A binder for this site on the 1,4-alpha-glucan branching protein of Psychromonas has to reconcile two kinds of chemistry. The strands and loops of the site place tryptophan, leucine and methionine side chains among carboxylates and amides, so covering the nonpolar surface risks depriving polar groups of water. The problem was examined in a ranked series of nanobody mutants, each made from and compared with the best design so far, termed the template. All structures were modelled, and every effect on binding is a prediction drawn from them, not a measurement.

Target sequence: MSIKKQYLKSKPEVKITFEIESKDAADADSISLLSEHNDWQTIEFKKLKSGKFKVAFNVSTATCEGFQYIFQVTNSTGEQSMLLPTGADNYVDNGMNDGGQNAVLKIA

Starting nanobody: QLQLVESGGGLVQAGGSLRLSCTASGSISIAGWFRQGPGKEREFVAYIFLYADYTYYADSVKGRFTISRDNAKNTLYLQMNSLKSEDTAVYYCAAKPRGGFHERVWGKGTRVTVSS

Computed backbone of the complex, before any changes:
């Protein structure tokens, strides 16, 4: 699991790239990002020829100090579940009083 | 600021059904239902990621409760079937506003009493 942050010099934005291997995604057939930065709308990871999954997007450094996120994984039978991403800057309670968490990425 | 108003609580016999409603004063991104029974801590019931078409339930209510929404009415629902006395609680709606990084907002709650 890797997370890349590429801060732009010319404008107040950072490009975020998530990359995850199949073995770290419970051998999922597809992966989607659920994230606070876009009001929890799914963004599907692209499956690369290598078998890795990748997604990239920009976030404003002027308006965003950080955001919560989690992965939605879909297995070969079409069953969906939530996967807590590794390598986050922090983890917070997801507010469900069941011990579940969301990942947090710091931006500014 | 976002406000949430629950309705639909009441007295119902065990085995019966009840539908709770939660009307939001503005756009929301994720929302859910929580409940607090007598002498208990508030517990999670059901959650919906409104723009991901994904729902998530506590084990104690799976197969009996269904969370849903009506976007035209800006309203969240909890359909509760096969009610048990253990479902007696004050039910709270909670949601995050759209557009930015917001704390969860809570409704005032609606009381559900299941008699045997």
């Amino acid at each position: 699991m890797s997370i890349k942050k590429q801060y732009l010099k010319s404008k107040p934005e950072v490009k975020i790239t998530f990359e995850i291997e199949s073995k770290d995604a419970a051998d999922a057939d597809s992966i989607s990002l659920l994230s606070e930065h876009n009001d929890w709308q799914t963004i599907e990871f692209k499956k690369l020829k290598s078998g890795k999954f990748k997604v990239a997007f920009n976030v404003s450094t002027a308006t965003c100090e950080g955001f919560q996120y989690i992965f939605q994984v879909t297995n070969s039978t079409g069953e969906q579940s939530m996967l807590l991403p590794t390598g986050a800057d922090n983890y917070v309670d997801n507010g469900m009083n069941d011990g579940g968490q969301n990942a947090v990425l710091k931006i500014a | 600021q976002l406000q949430l108003v629950e309705s639909g609580g009441g007295l119902v016999q065990a085995g019966g059904s009840l539908r709770l409603s939660c009307t939001a004063s503005g756009s929301i991104s994720i929302a859910g239902w929580f409940r607090q029974g007598p002498g208990k801590e508030r517990e999670f019931v059901a959650y919906i990621f409104l723009y991901a078409d994904y729902t998530y339930y506590a084990d104690s209510v799976k197969g009996r409760f269904t969370i849903s929404r009506d976007n035209a009415k800006n309203t969240l629902y909890l359909q509760m079937n096969s009610l048990k006395s253990e479902d007696t609680a004050v039910y709270y709606c909670a949601a995050k506003p759209r557009g930015g990084f917001h704390e969860r907002v809570w409704g005032k709650g609606t009381r559900v009493t299941v008699s045997s």

Residues are numbered sequentially along each chain, not by an antibody scheme, and all substitutions were made in the binder.

## I30→W + F101→L

In the I30→W + F101→L mutant, predicted recognition of the target was far poorer than in the starting template. Binder I30 had rested against target W40, and binder F101 against target E36, H37, C64 and F67. The mutant could not be placed reliably on the target. Crowding at position 30 and lost aromatic packing at 101 were both plausible causes, but could not be separated.

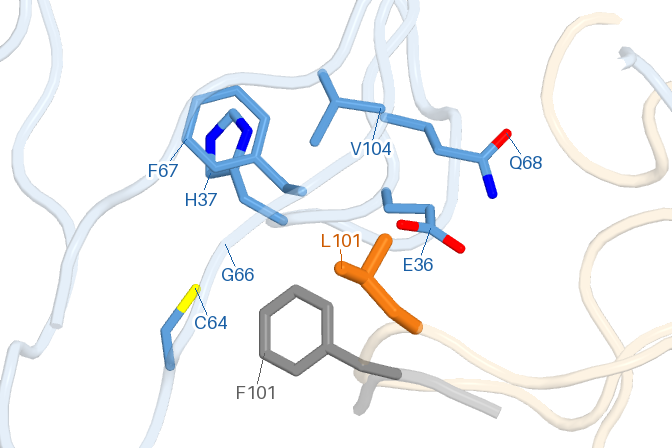
F101→L beside target E36, H37, C64 and F67, with the old side chain gray, the new one orange and target residues blue. The close-ups each come from a single predicted structure, whose polar contacts are dashed; some don't hold up in repeat predictions, and the text doesn't count them.

## Y47→D

Y47→D was predicted to destabilize the complex severely. Binder Y47 had lain against target M96, and the mutant had no dependable binding geometry. A short, charged aspartate was probably a poor replacement for a ring beside a nonpolar methionine.

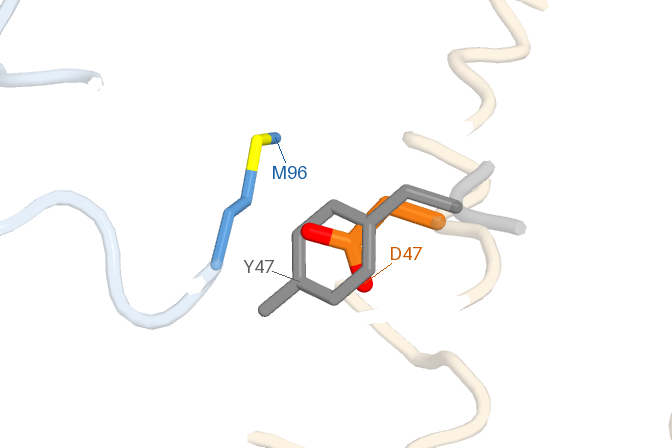
Y47→D beside target M96.

## R98→V

With R98→V, the binder was expected to bind about as strongly as the template, which was retained. Arginine had packed against target D39 and formed a salt bridge with it. Valine kept only the packing, while binder Y51 also came into contact with that aspartate. The salt bridge thus appeared to offer little net benefit, as is common for charge pairs that compete with water.

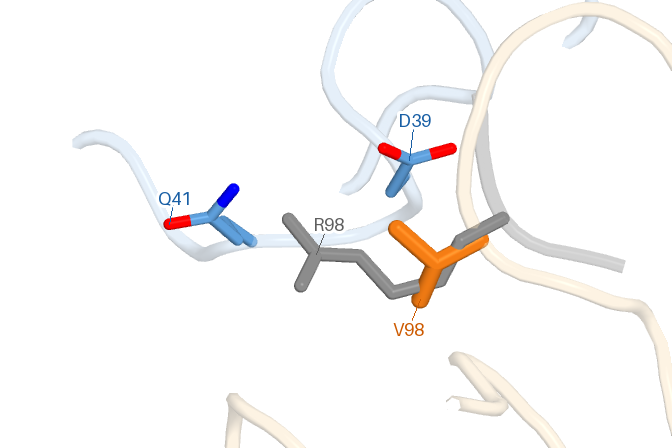
R98→V beside target D39 and Q41.

## F49→Y

The computed change in binding for F49→Y was an increase, and this mutant became the template. Both rings contacted target L34, W40 and M82, while binder F34 lost its contact with target G95. These contacts did not explain the gain, although tyrosine's hydroxyl may have suited a partly solvated edge of the patch.

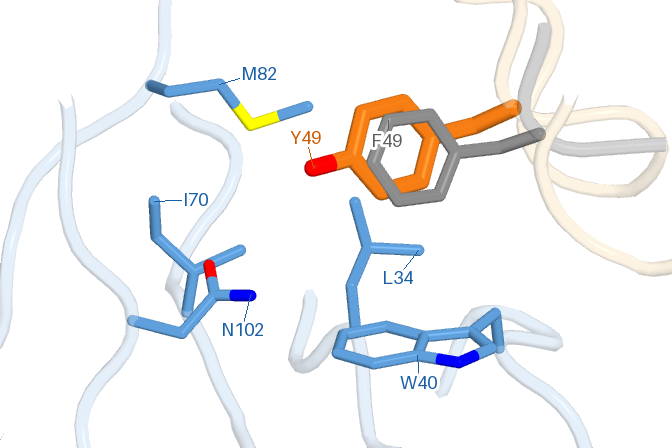
F49→Y among target L34, W40, I70 and M82.

## Y54→S

Making Y54→S was predicted to compromise binding heavily. In the template, binder Y54 lay along target Q80, S81 and M82, whereas the mutant yielded no trustworthy complex. Serine retained a hydroxyl but presumably lacked the reach and surface to cover this strand.

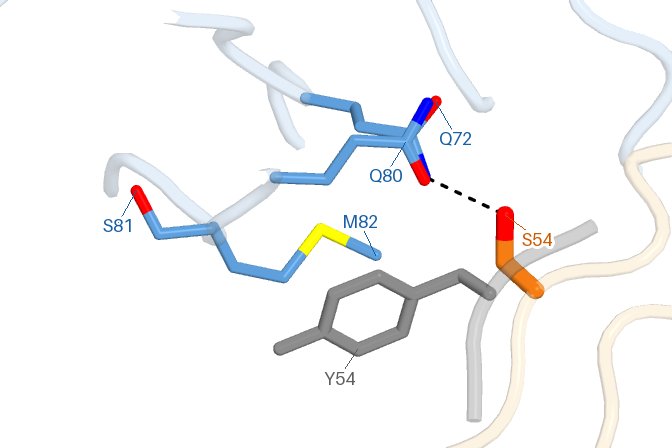
Y54→S beside target Q72, Q80, S81 and M82.

## R104→F

In the R104→F mutant, modelled recognition was greatly improved, and the substitution joined Y49 in the template. Arginine had hydrogen-bonded to the backbone of target G95. Phenylalanine instead packed against target G95 and M96, and binder Y47 gained packing against target D98. Glycine leaves its backbone accessible to a flat ring, and covering it together with the methionine probably outweighed the lost hydrogen bond.

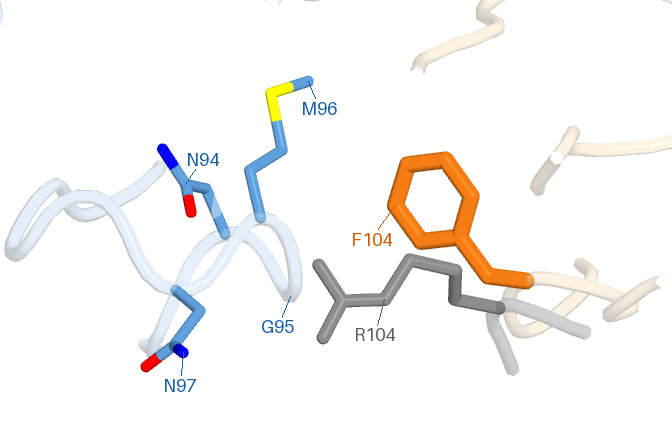
R104→F beside target N94, G95, M96 and N97.

## Y49→S

With Y49→S, the binder was expected to bind far less strongly. The template's Y49 spanned target L34, W40, M82 and M96, and no reliable pose emerged with serine. A small polar residue probably left this hydrophobic cluster unfilled.

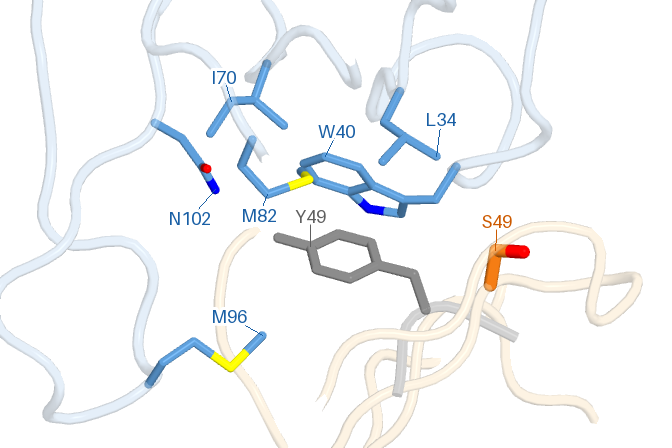
Y49→S among target L34, W40, M82 and M96.

## I30→V

For I30→V, the predicted change in binding was a decrease. Isoleucine had reached target W40 and M96, but valine reached only the tryptophan. Packing was also lost between binder S29 and target W40, and between binder Y47 and target D98. Shortening the side chain by a single carbon apparently loosened the surrounding fit.

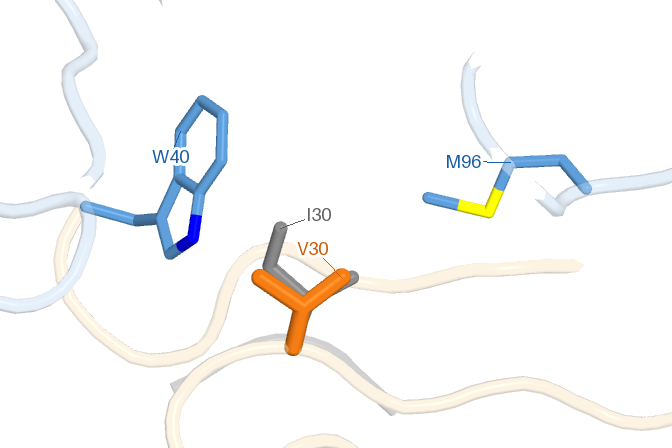
I30→V beside target W40 and M96.

## Y49→V

Computed binding fell sharply with Y49→V. The tyrosine's contacts with target L34, W40, M82 and M96 gave way to an uncertain arrangement. Taken with the serine mutant, this suggested that hydrophobicity alone was insufficient and that the position needed the breadth of an aromatic ring.

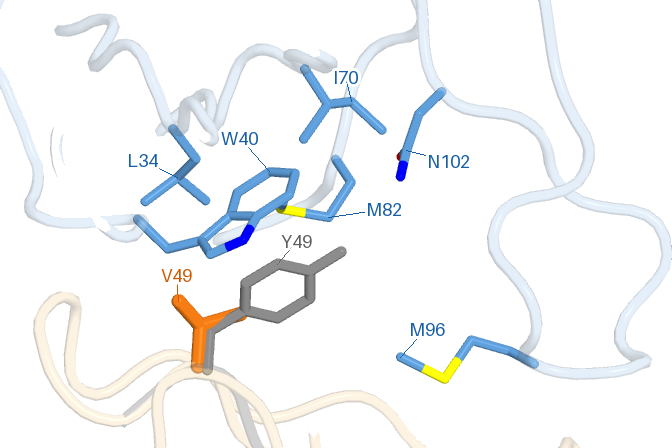
Y49→V among target L34, W40, M82 and M96.

## A52→Y

Introducing A52→Y was expected to impair binding greatly. The methyl group of binder A52 had touched target L34, and the mutant could not be positioned with confidence. The space beside that leucine was probably too confined for tyrosine.

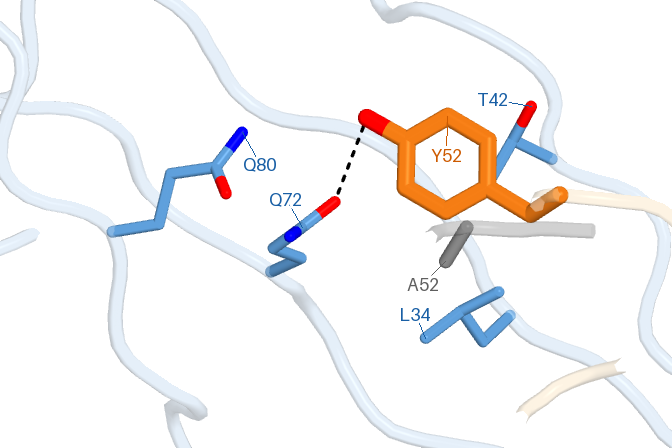
A52→Y beside target L34, T42, Q72 and Q80.

## S29→R + Y47→D

In the S29→R + Y47→D mutant, predicted recognition was much poorer than in the template. Binder S29 had contacted target W40, while binder Y47 had packed against target M96 and D98 and hydrogen-bonded to the latter. No credible complex was obtained. Because Y47→D alone had been highly damaging in an earlier template, little could be inferred about the arginine.

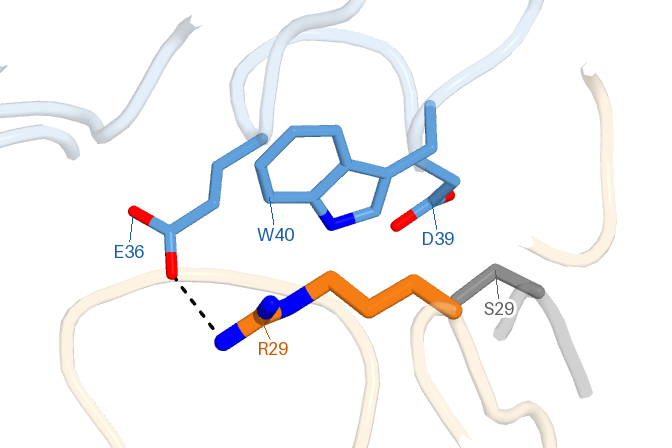
S29→R beside target E36, D39 and W40.

## D53→G

D53→G left the predicted stability of the complex essentially unchanged and was not carried forward. The aspartate had only grazed target Q80, and glycine made no persistent contact, consistent with a peripheral position.

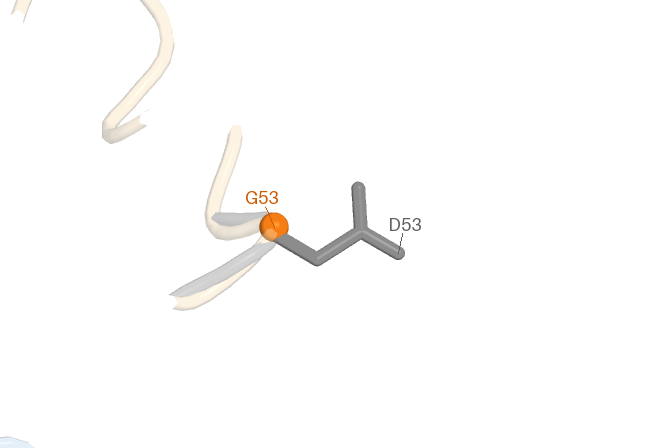
D53→G, with no target residue near enough to be drawn.

## A52→F + K96→N

With A52→F + K96→N, the binder was expected to bind much more weakly, and its placement was uncertain. Binder A52 had sat against target L34, whereas binder K96 had merely brushed target W40 and Q68. Crowding by phenylalanine would agree with the A52→Y result, but a cost from losing the lysine could not be excluded.

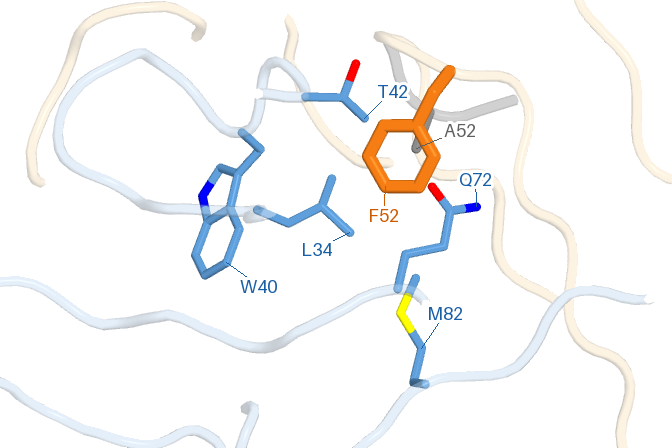
A52→F, with the mutant laid onto the template's pose, beside target L34, W40, T42, Q72 and M82.

## Y51→V + F104→L

The computed change in binding for Y51→V + F104→L was negligible, and the template stood. Binder V51 preserved the tyrosine's contact with target Q41, and binder L104 still met target M96, though no longer G95. Binder Y56 gained packing against target D98, while binder Y49 lost target M96. Unless opposing effects cancelled, both positions tolerated a smaller aliphatic residue.

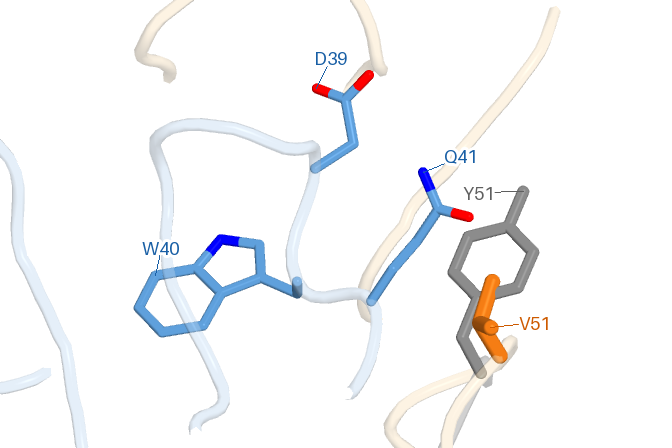
Y51→V beside target D39, W40 and Q41.

## G99→R

Making G99→R was predicted to weaken binding. The backbone hydrogen bond to target D39 survived, but binder Y47 lost its packing against target D98. The local contacts offered no explanation, although glycine may have allowed a loop conformation less accessible to arginine.

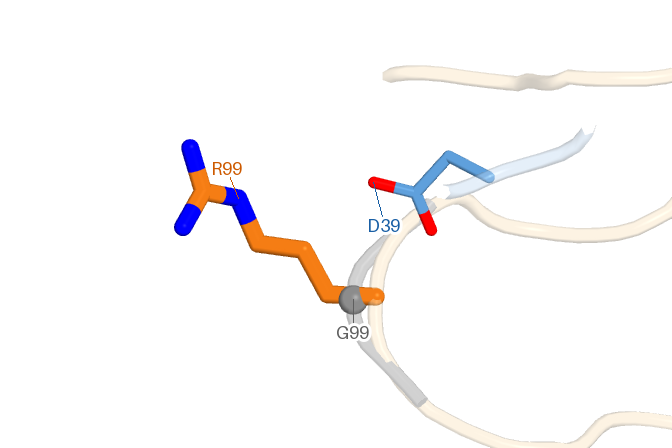
G99→R beside target D39.

## S29→Y

In the S29→Y mutant, modelled recognition was far poorer than in the template. Tyrosine kept serine's contact with target W40 and added target D39. However, binder R42 lost its backbone hydrogen bond with target N97, and binder F101 exchanged target C64 for Q68. The larger residue may have gained local contact at the price of shifting the wider interface.

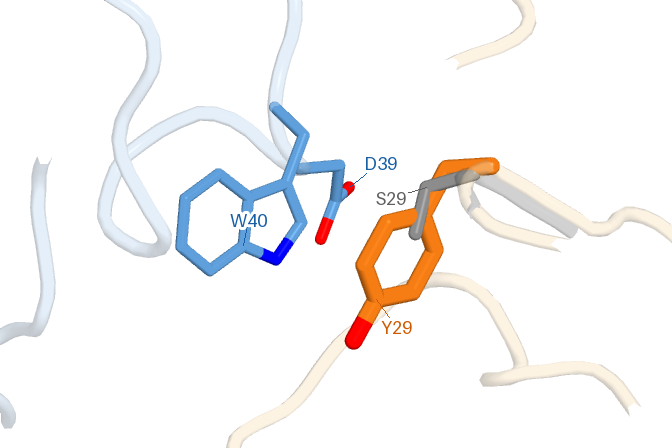
S29→Y beside target D39 and W40.

## H102→R

H102→R had little effect on the computed stability of the complex and was not adopted. Histidine had made only marginal contact with target E36, and arginine found no steady partner despite that nearby carboxylate. A new backbone hydrogen bond between binder G100 and target D39 brought no evident advantage.

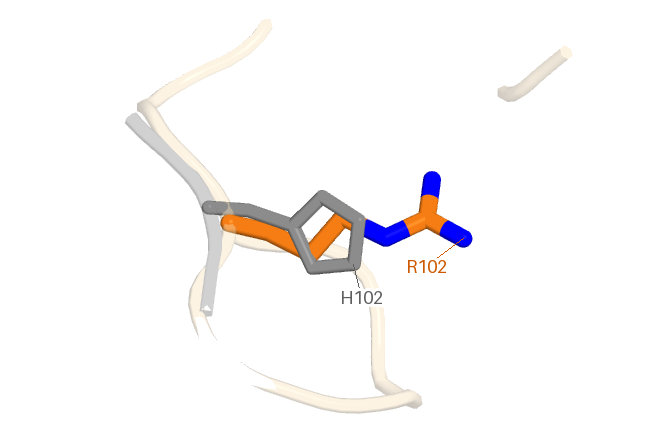
H102→R, with no target residue near enough to be drawn.

## A52→S + R98→V

With A52→S + R98→V, the binder was expected to bind more strongly, and both substitutions were kept. Binder S52 replaced alanine's packing against target L34 with a hydrogen bond to target Q72. Binder V98 maintained contact with target D39 without the salt bridge. Since R98→V alone had been roughly neutral, the small, hydrogen-bonding serine was the likelier source of the gain, although it was never tested alone and the template had since changed.

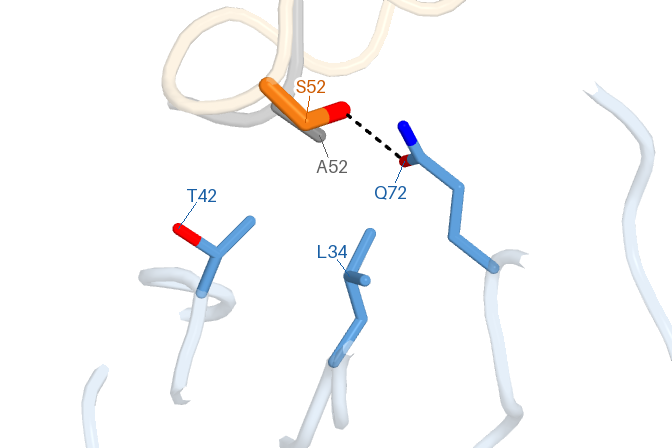
A52→S beside target L34, T42 and Q72.

## Preferences of the site

The best design carried F49→Y + A52→S + R98→V + R104→F. Its interface was modelled with confidence, and its predicted binding was far better than that of the starting nanobody.

Final sequence: QLQLVESGGGLVQAGGSLRLSCTASGSISIAGWFRQGPGKEREFVAYIYLYSDYTYYADSVKGRFTISRDNAKNTLYLQMNSLKSEDTAVYYCAAKPVGGFHEFVWGKGTRVTVSS

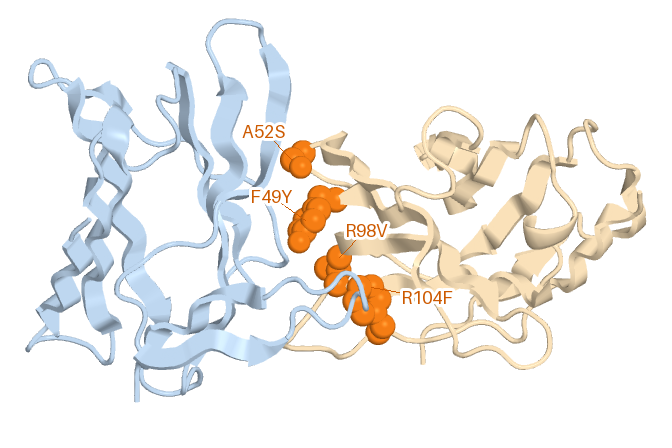
The whole final complex, with the target pale blue, the binder pale orange and side chains that differ from the start as orange spheres.

The predictions favored a binder that covered target L34, W40, M82 and M96 with well-fitted rings and nonpolar side chains. On the binder, this meant an aromatic residue at 49, preferably tyrosine, and isoleucine over valine at 30. Tyrosines at 47 and 54 extended this cover to target D98 and the target's Q80–M82 strand, respectively. Binder position 104 favored phenylalanine over arginine, with leucine apparently tolerated. Binder F101 also seemed worth preserving, although it was changed only alongside another residue.

Around these residues, the predictions favored small ones: serine at binder position 29, glycine at 99, and alanine or, probably better, serine at 52. Binder positions 53, 98 and 102 tolerated the replacements tried, and positive charge at 98 or 102 gave no evident benefit despite the target's acidic loop. The changes to avoid, according to the models, were small or charged replacements for the binder's rings at 47, 49 and 54, and added bulk at 29, 52 and 99.